# Engineering a nanobody against a 4Fe-4S Wbl-type protein

The starting design is a 124-residue nanobody (VHH) that sits against a largely helical, acidic face of its target, a 4Fe-4S Wbl-type domain-containing protein from Intrasporangiaceae. All structures and binding effects described here are computed, with none measured. Residues are numbered sequentially along each chain, without an antibody numbering scheme.

Target sequence, possibly a single domain of the protein: MGIGIDEFLEKRVRDDERLGREALAKMPTEDSRLLEASDGRVSATGWRILRDAALKREMIFSHDDYLELPADGRPPVVECVTCRELYPCQSLRIAVAVYADHPTYNPAWRPFEPDTRAD

Starting nanobody: QVQLQESGGGLVQAGDSLRLSCAASGRTDDIKRFGWFRQAPGKEREFVAGITVLFGYTHYADFVKGRFTISRDNVKNTVYLQMNSLKPEDTAVYYCAAAETSYRPRGAEYYDYWGQGTQVTVSS

Co-folded model of the target and the binder:
Amino acid sequence: MGIGIDEFLEKRVRDDERLGREALAKMPTEDSRLLEASDGRVSATGWRILRDAALKREMIFSHDDYLELPADGRPPVVECVTCRELYPCQSLRIAVAVYADHPTYNPAWRPFEPDTRAD
Amino acid sequence: QVQLQESGGGLVQAGDSLRLSCAASGRTDDIKRFGWFRQAPGKEREFVAGITVLFGYTHYADFVKGRFTISRDNVKNTVYLQMNSLKPEDTAVYYCAAAETSYRPRGAEYYDYWGQGTQVTVSS
Repeated sequence: MGIGIDEFLEKRVRDDERLGREALAKMPTEDSRLLEASDGRVSATGWRILRDAALKREMIFSHDDYLELPADGRPPVVECVTCRELYPCQSLRIAVAVYADHPTYNPAWRPFEPDTRAD
Repeated sequence: QVQLQESGGGLVQAGDSLRLSCAASGRTDDIKRFGWFRQAPGKEREFVAGITVLFGYTHYADFVKGRFTISRDNVKNTVYLQMNSLKPEDTAVYYCAAAETSYRPRGAEYYDYWGQGTQVTVSS
């Protein structure tokens, strides 16, 4: 009865957004041109954190669960609306795995392994 | 606090087009996505379309089949639903909704703010 993988990822993204905003607030403010430096590295800390968080929000939105009601009377199946895989899909599992060291991460969310037959 | 106001509903004939608008006002900085829902008499409110604020990615319900398009004007802070090739089955009250979360865009219970709705009636 723990939280869903999507709610977990939403919470971790909010944590990252807070960190990204804090990092931006610590940058030297007297020269905002550092964000546009010619070598392209100005936004590495705060801006990178926020842009990576935005990517994860789009994955939460895009890889939503969908209850499939088979016409033949079989039990309902929960699938990813985009991937048509059993929910949570591999893409969502991979995105969440970057937070696998968080205390509330559920090991059942581990990405599927490549097809291996070794014991 | 966020206020949503729909407009553009009305009575049209089958095959016609209609464009709904949803103006968002108030403290909108934390809104992550918008959605359109509809509710026909005797039926539950159902998802029509959703759009994200940051990159404008969209979802559509299967019944839309390319007939409806959701879009957003960042400058006006307004969300649109362009409805083409309308059918009598599209007759419903259409609601705009907004959420401060990104997950479960199809679930009405996961939206934080709702408009009052606008009636769309499609006669045969």

The binder's CDR2 loop lies along the target helix bearing Ala54, Glu58, Phe61 and Ser62. CDR1 approaches the same helix at Arg57 and Phe61. CDR3 spans from there to the target's Asp6, Glu7, Glu10 and Arg14, and also reaches Asp64 and Asp65.

Each candidate carries one mutation in the binder and is compared with the incumbent, the best design so far.

## Candidate 1: R106G

Arg106, in the binder's CDR3, only grazes the target's Asp64 and Val81. Introduced into the binder, R106G gives a predicted affinity that is severely compromised.

No reliable pose emerges, and such light contacts hardly explain the loss. Glycine may loosen the loop, and it also removes a positive charge near an acidic surface. The starting design remains the incumbent.

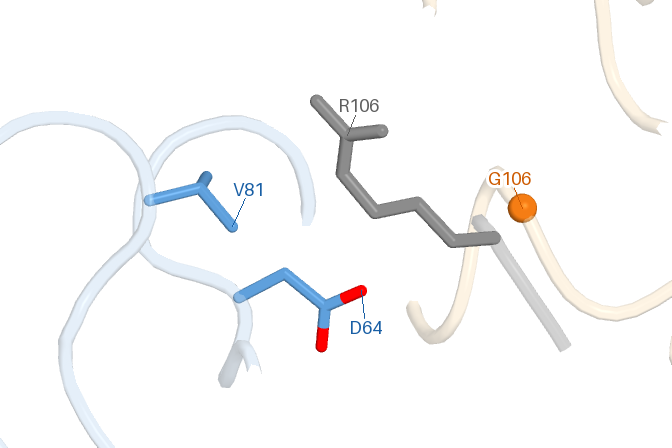
R106G beside target Asp64 and Val81, with the old side chain gray, the new one orange and target residues blue. Each close-up shows one of several predicted models, with close polar atoms joined by dashes; the discussion ignores those that don't recur across predictions.

## Candidate 2: I51L

Ile51, in CDR2, makes marginal contact with the target's Phe61. For I51L, the predicted outcome is a loss of affinity.

Leucine touches Phe61 just as lightly, and the backbone of the binder's Phe55 even gains a hydrogen bond to target Glu58. The contacts do not explain the decline, and the mutation is dropped.

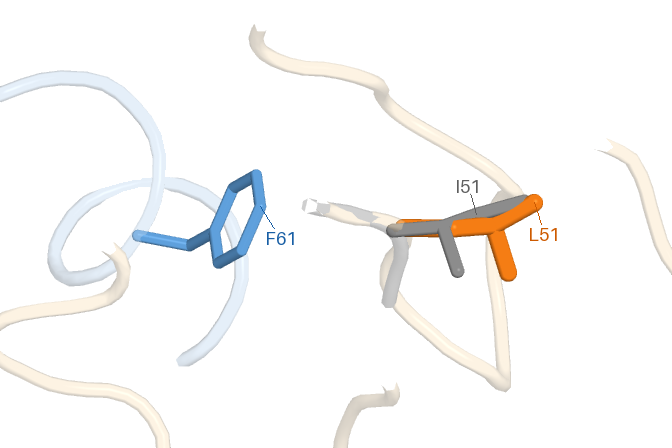
I51L near target Phe61.

## Candidate 3: G50Y

Gly50, also in CDR2, just brushes the target's Phe61. Following G50Y, the binder is predicted to bind much more weakly.

The variant has no dependable pose. A tyrosine ring is probably too large for the space beside Phe61, so Gly50 stays.

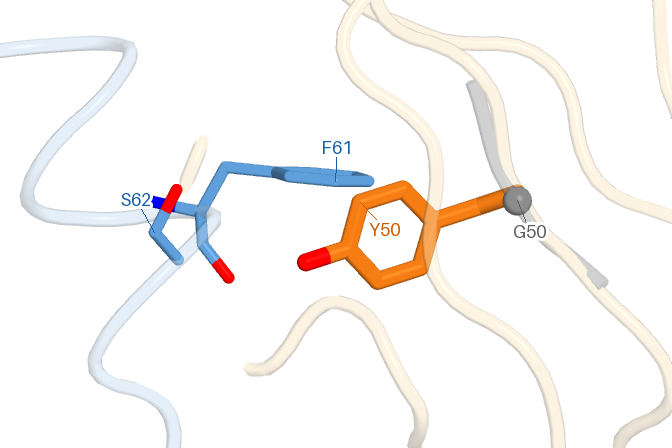
G50Y laid onto the earlier design's pose, with target Phe61 and Ser62.

## Candidate 4: Y57T

The binder's Tyr57, in CDR2, rests against the target's Glu58. The Y57T variant is predicted to be a better binder than the incumbent.

Threonine forms a hydrogen bond with Glu58 and packs against target Phe61. Its short side chain seems to suit both neighbors, offering a hydroxyl to the carboxylate and a nonpolar surface to the ring. This candidate becomes the incumbent.

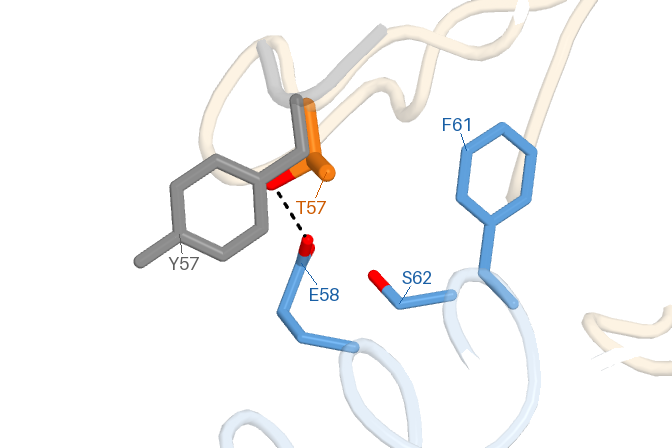
Y57T with target Glu58, Phe61 and Ser62.

## Candidate 5: S102W

Ser102, in CDR3, hydrogen-bonds to the target's Arg57 and, through a backbone hydrogen bond, links to Glu10. It also nestles against target Arg57 and Ile60. In the model, S102W pushes binding sharply downward.

No convincing complex is found. Serine bridges two helical stretches of the target, and tryptophan probably crowds this junction while removing a useful hydroxyl. The mutation is discarded.

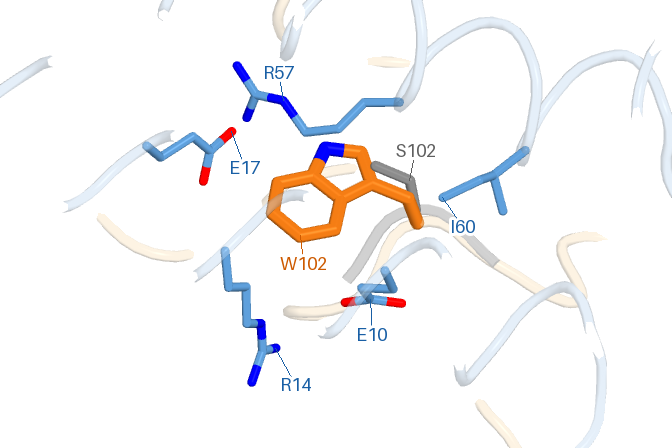
S102W among target Glu10, Arg14, Glu17, Arg57 and Ile60.

## Candidate 6: K32D

Lys32, in CDR1, lies against the target's Arg57, bringing two positive charges close together. Introduced into the binder, K32D leaves the computed affinity badly compromised.

The variant cannot be placed with confidence. Although aspartate could in principle attract Arg57, it is too short to reproduce lysine's packing, and it adds negative charge facing a generally acidic surface. Either effect may outweigh the relief of local repulsion. Lys32 is retained.

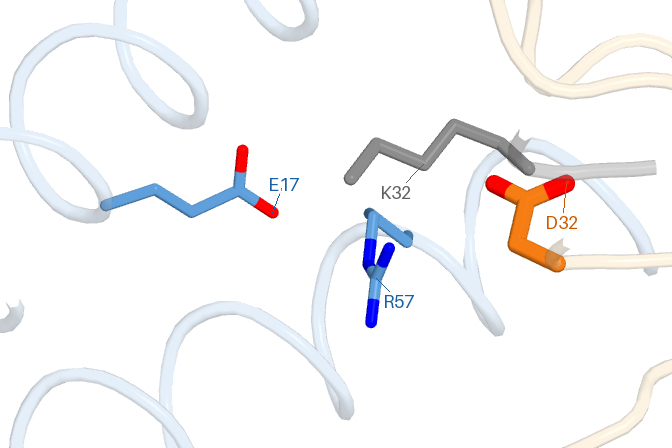
K32D with target Glu17 and Arg57.

## Candidate 7: T52S

Thr52, in CDR2, hydrogen-bonds to the target's Glu58 and packs against both Glu58 and Phe61. For T52S, the prediction is a gain of affinity.

Serine keeps the hydrogen bond and the Phe61 contact but no longer presses against Glu58. Removing the methyl group may let the hydroxyl sit more comfortably in a tight space. The new incumbent carries both Y57T and T52S.

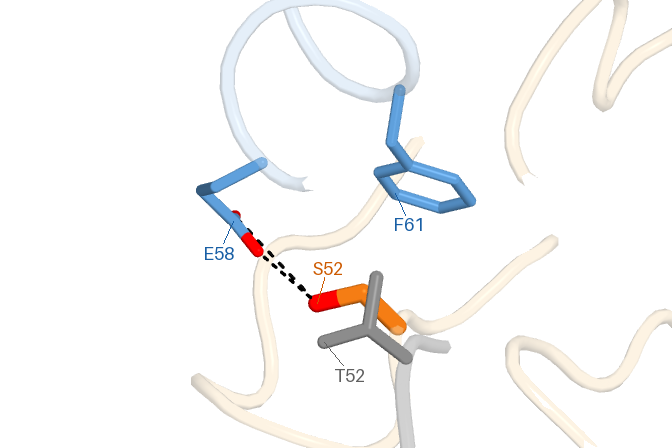
T52S with target Glu58 and Phe61.

## Candidate 8: Y103L

Tyr103, in CDR3, lies across the target's Asp6, Glu7 and Glu10. Following Y103L, the binder is expected to bind about as strongly as before.

Leucine covers the same residues, while the binder's Thr101 trades its packing against Glu10 for a hydrogen bond. The aromatic ring appears dispensable, but with no clear gain the incumbent stands.

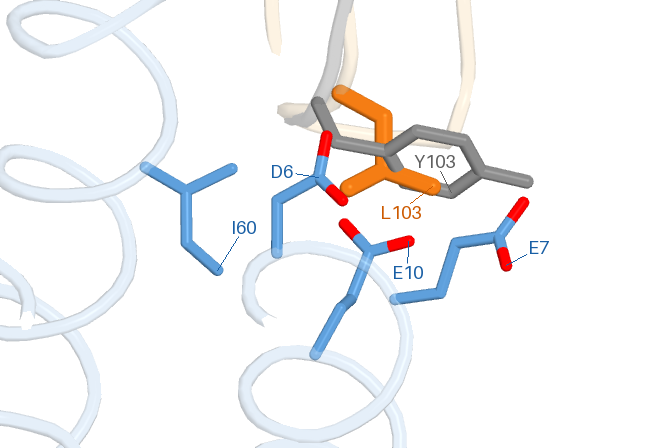
Y103L with target Asp6, Glu7, Glu10 and Ile60.

## Candidate 9: R33K

Arg33, in CDR1, leans on the target's Phe61. The R33K variant is modelled as roughly as good a binder as the incumbent.

Lysine also rests on the ring, and the binder's Tyr103 gains a backbone hydrogen bond to target Glu10. Either long, flexible, positive side chain seems to serve here. Arg33 stays.

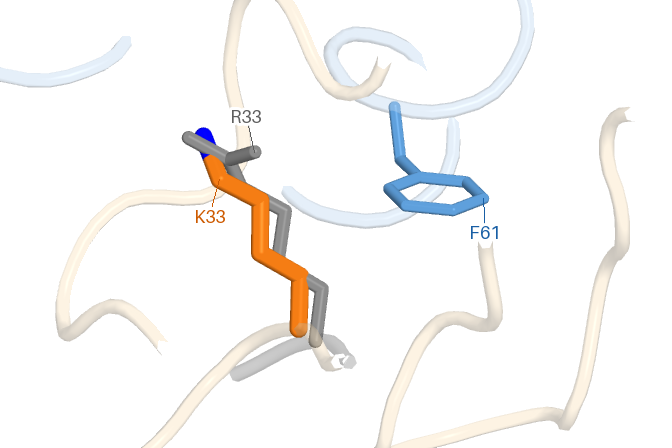
R33K beside target Phe61.

## Candidate 10: R104Y

In the incumbent, Arg104 of CDR3 forms a salt bridge with the target's Asp6. R104Y pushes predicted binding far downward.

Tyrosine hydrogen-bonds to Asp6 and packs against it, but a neutral hydroxyl is evidently a poor substitute for a charged partner. The binder's Arg106 also loses the contact it makes with target Tyr66 in the incumbent. The mutation is rejected.

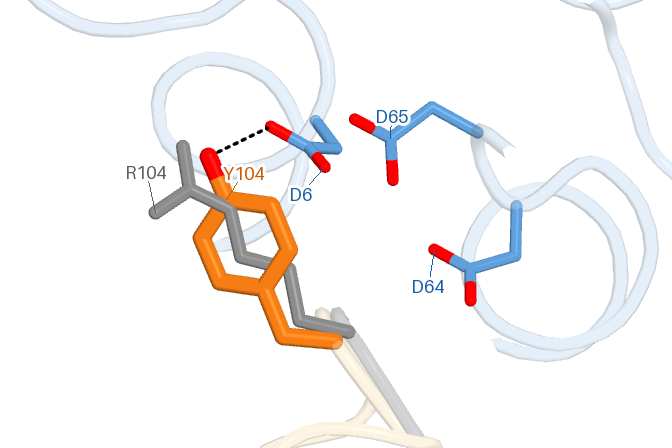
R104Y with target Asp6, Asp64 and Asp65.

## Candidate 11: R104F

Phenylalanine now replaces the same arginine, the partner of target Asp6. Introduced into the binder, R104F gives a greatly reduced predicted affinity.

No trustworthy pose results. Phenylalanine offers the carboxylate neither a charge nor a hydroxyl, which supports the view that the salt bridge matters. Arg104 is kept.

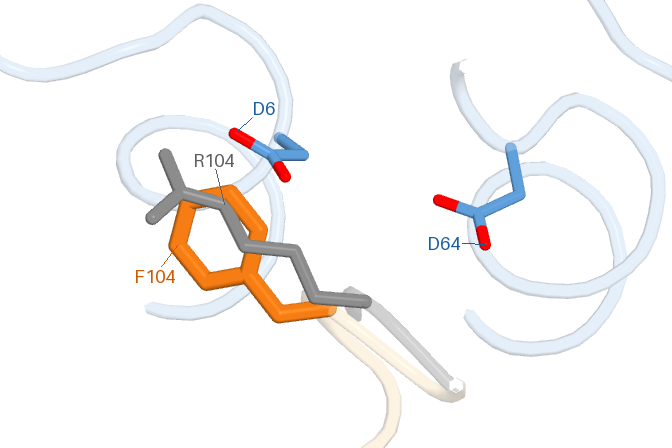
R104F with target Asp6 and Asp64.

## Candidate 12: K32D

This mutation returns in a binder that now carries Ser52, with Lys32 still lying against the target's Arg57. The predicted outcome is a large loss of affinity.

Again the model finds no secure pose. The result in both backgrounds suggests that a nearby like charge is not sufficient reason to reverse a residue's charge. The incumbent is unchanged.

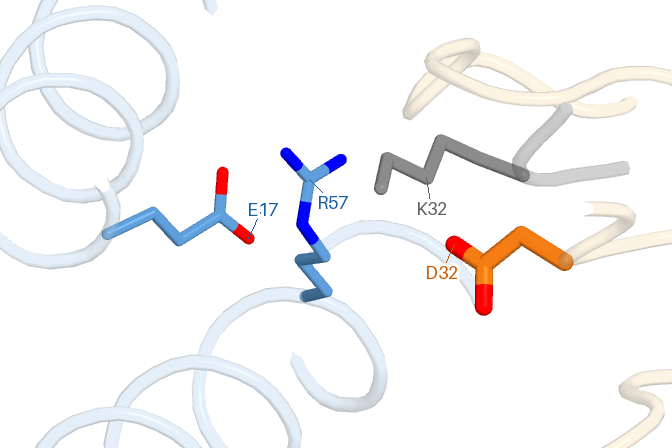
K32D in the Ser52 background, with target Glu17 and Arg57.

## Candidate 13: R33W

Tryptophan takes the place of Arg33, the CDR1 residue resting on target Phe61. Following R33W, the binder is predicted to bind far more weakly.

The complex has no well-defined arrangement. Since lysine is tolerated, the position probably needs a slender, flexible side chain, a positive charge, or both, and tryptophan supplies neither. It is not carried forward.

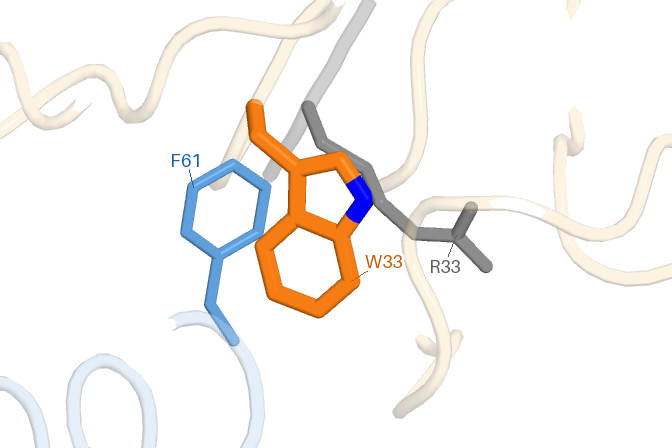
R33W beside target Phe61.

## Candidate 14: R104V

Here a small, branched side chain replaces Arg104 and its salt bridge to target Asp6. The R104V variant is computed to be a much worse binder than the incumbent.

It yields no reliable pose. Because valine fares poorly alongside both aromatics, excess bulk is unlikely to be the common cause, and the lost positive charge is the simpler explanation. Arg104 remains.

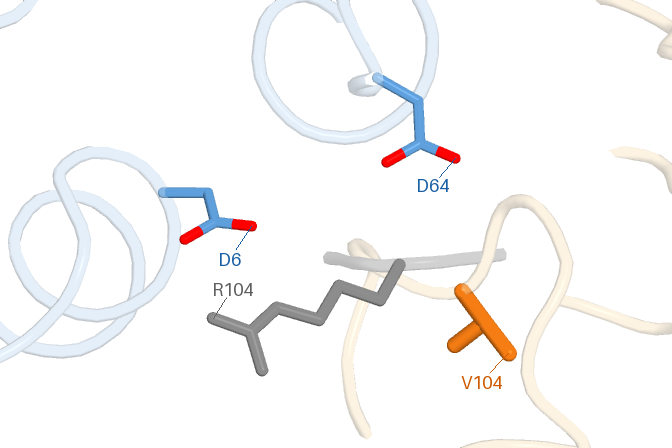
R104V laid onto the earlier design's pose, with target Asp6 and Asp64.

## Candidate 15: L54V

The binder's Leu54, in CDR2, packs against the target's Ala54. In the model, L54V moves binding essentially nowhere.

The shorter valine only skims Ala54, suggesting that close packing at this spot contributes little. The incumbent keeps its leucine.

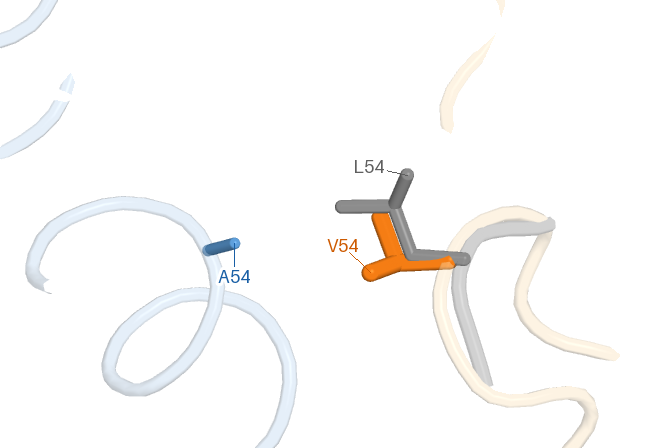
L54V near target Ala54.

## Candidate 16: G50A

Alanine adds a methyl group at Gly50, which lies at the edge of contact with target Phe61. Introduced into the binder, G50A gives a predicted affinity that is broadly conserved.

Alanine now packs against Phe61, though the closer contact brings no clear benefit. The space apparently admits a methyl group but not a tyrosine ring. Gly50 is retained.

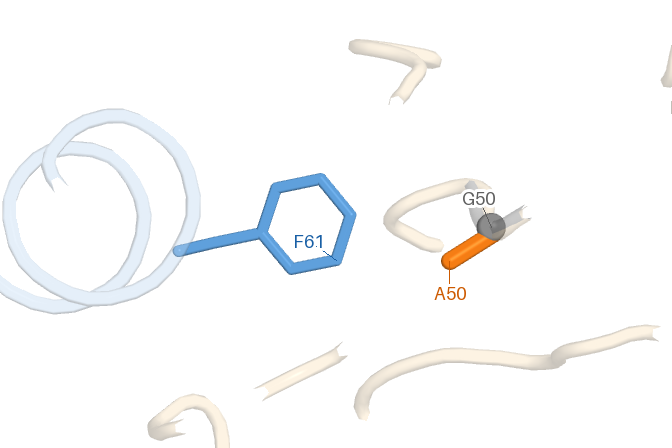
G50A beside target Phe61.

## Candidate 17: Y103I

Isoleucine replaces Tyr103 where CDR3 covers the target's Asp6, Glu7 and Glu10. For Y103I, the predicted outcome is little or no change in affinity.

Like leucine, isoleucine preserves this packing, and the binder's Thr101 again switches to hydrogen-bonding with Glu10. The position seems to need surface coverage more than a particular shape. The incumbent holds.

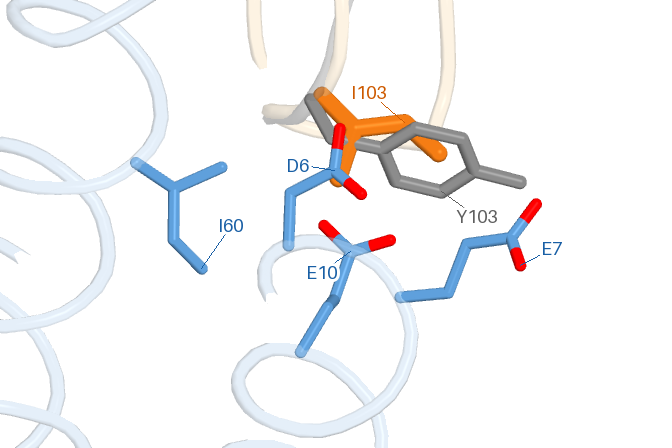
Y103I with target Asp6, Glu7, Glu10 and Ile60.

## Candidate 18: S52H

Ser52, in CDR2, hydrogen-bonds to the target's Glu58 and sits against Phe61. Following S52H, the binder is expected to bind much more weakly.

Histidine loses both interactions and makes only glancing contact with Glu58. Together with the preference for serine over threonine, this points to a cramped site suited to a small hydroxyl side chain. Ser52 stays.

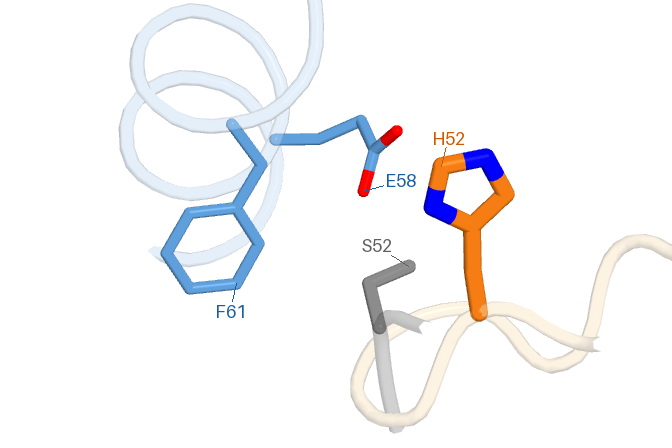
S52H with target Glu58 and Phe61.

## The resulting design

The best design overall is candidate 7, which carries Y57T and T52S. It is predicted to bind far better than the starting nanobody, and its interface is modelled with confidence.

Final sequence: QVQLQESGGGLVQAGDSLRLSCAASGRTDDIKRFGWFRQAPGKEREFVAGISVLFGTTHYADFVKGRFTISRDNVKNTVYLQMNSLKPEDTAVYYCAAAETSYRPRGAEYYDYWGQGTQVTVSS

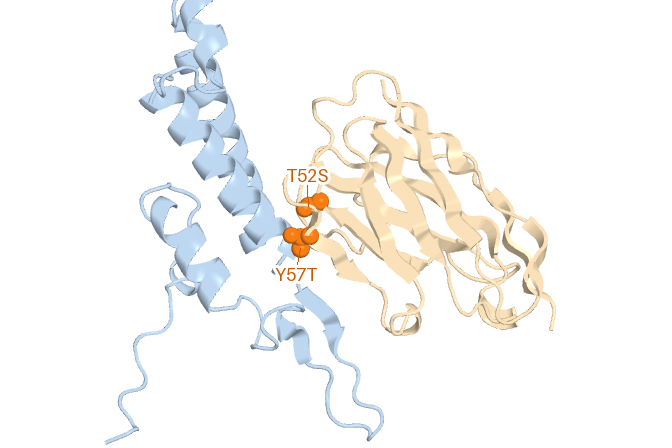
The whole final complex, with the target pale blue, the binder pale orange and the side chains that differ from the start as orange spheres.

## What this target wants from a binder

The predictions favor small hydroxyl side chains facing the target's Glu58 and Phe61. The binder's Ser52 and Thr57 each hydrogen-bond to the carboxylate while packing against the ring. Binder residues Phe55, His59 and Pro105 surround this patch, although their contributions are untested.

They also favor keeping the binder's positive charges. Arg104 pairs with target Asp6, and no neutral replacement tried comes close. Lys32 and Arg106 are worth preserving, though the reasons are less certain, and position 33 accepts arginine or lysine. In CDR3, the small Ser102 suits the junction between target Glu10 and Arg57.

There is latitude at binder position 103 (tyrosine, leucine or isoleucine), position 54 (leucine or valine) and position 50 (glycine or alanine), while position 51 prefers isoleucine to leucine. The changes to avoid, on these predictions, are bulky rings at positions 33, 50, 52 and 102, aspartate at 32, glycine at 106, and loss of the charge at 104.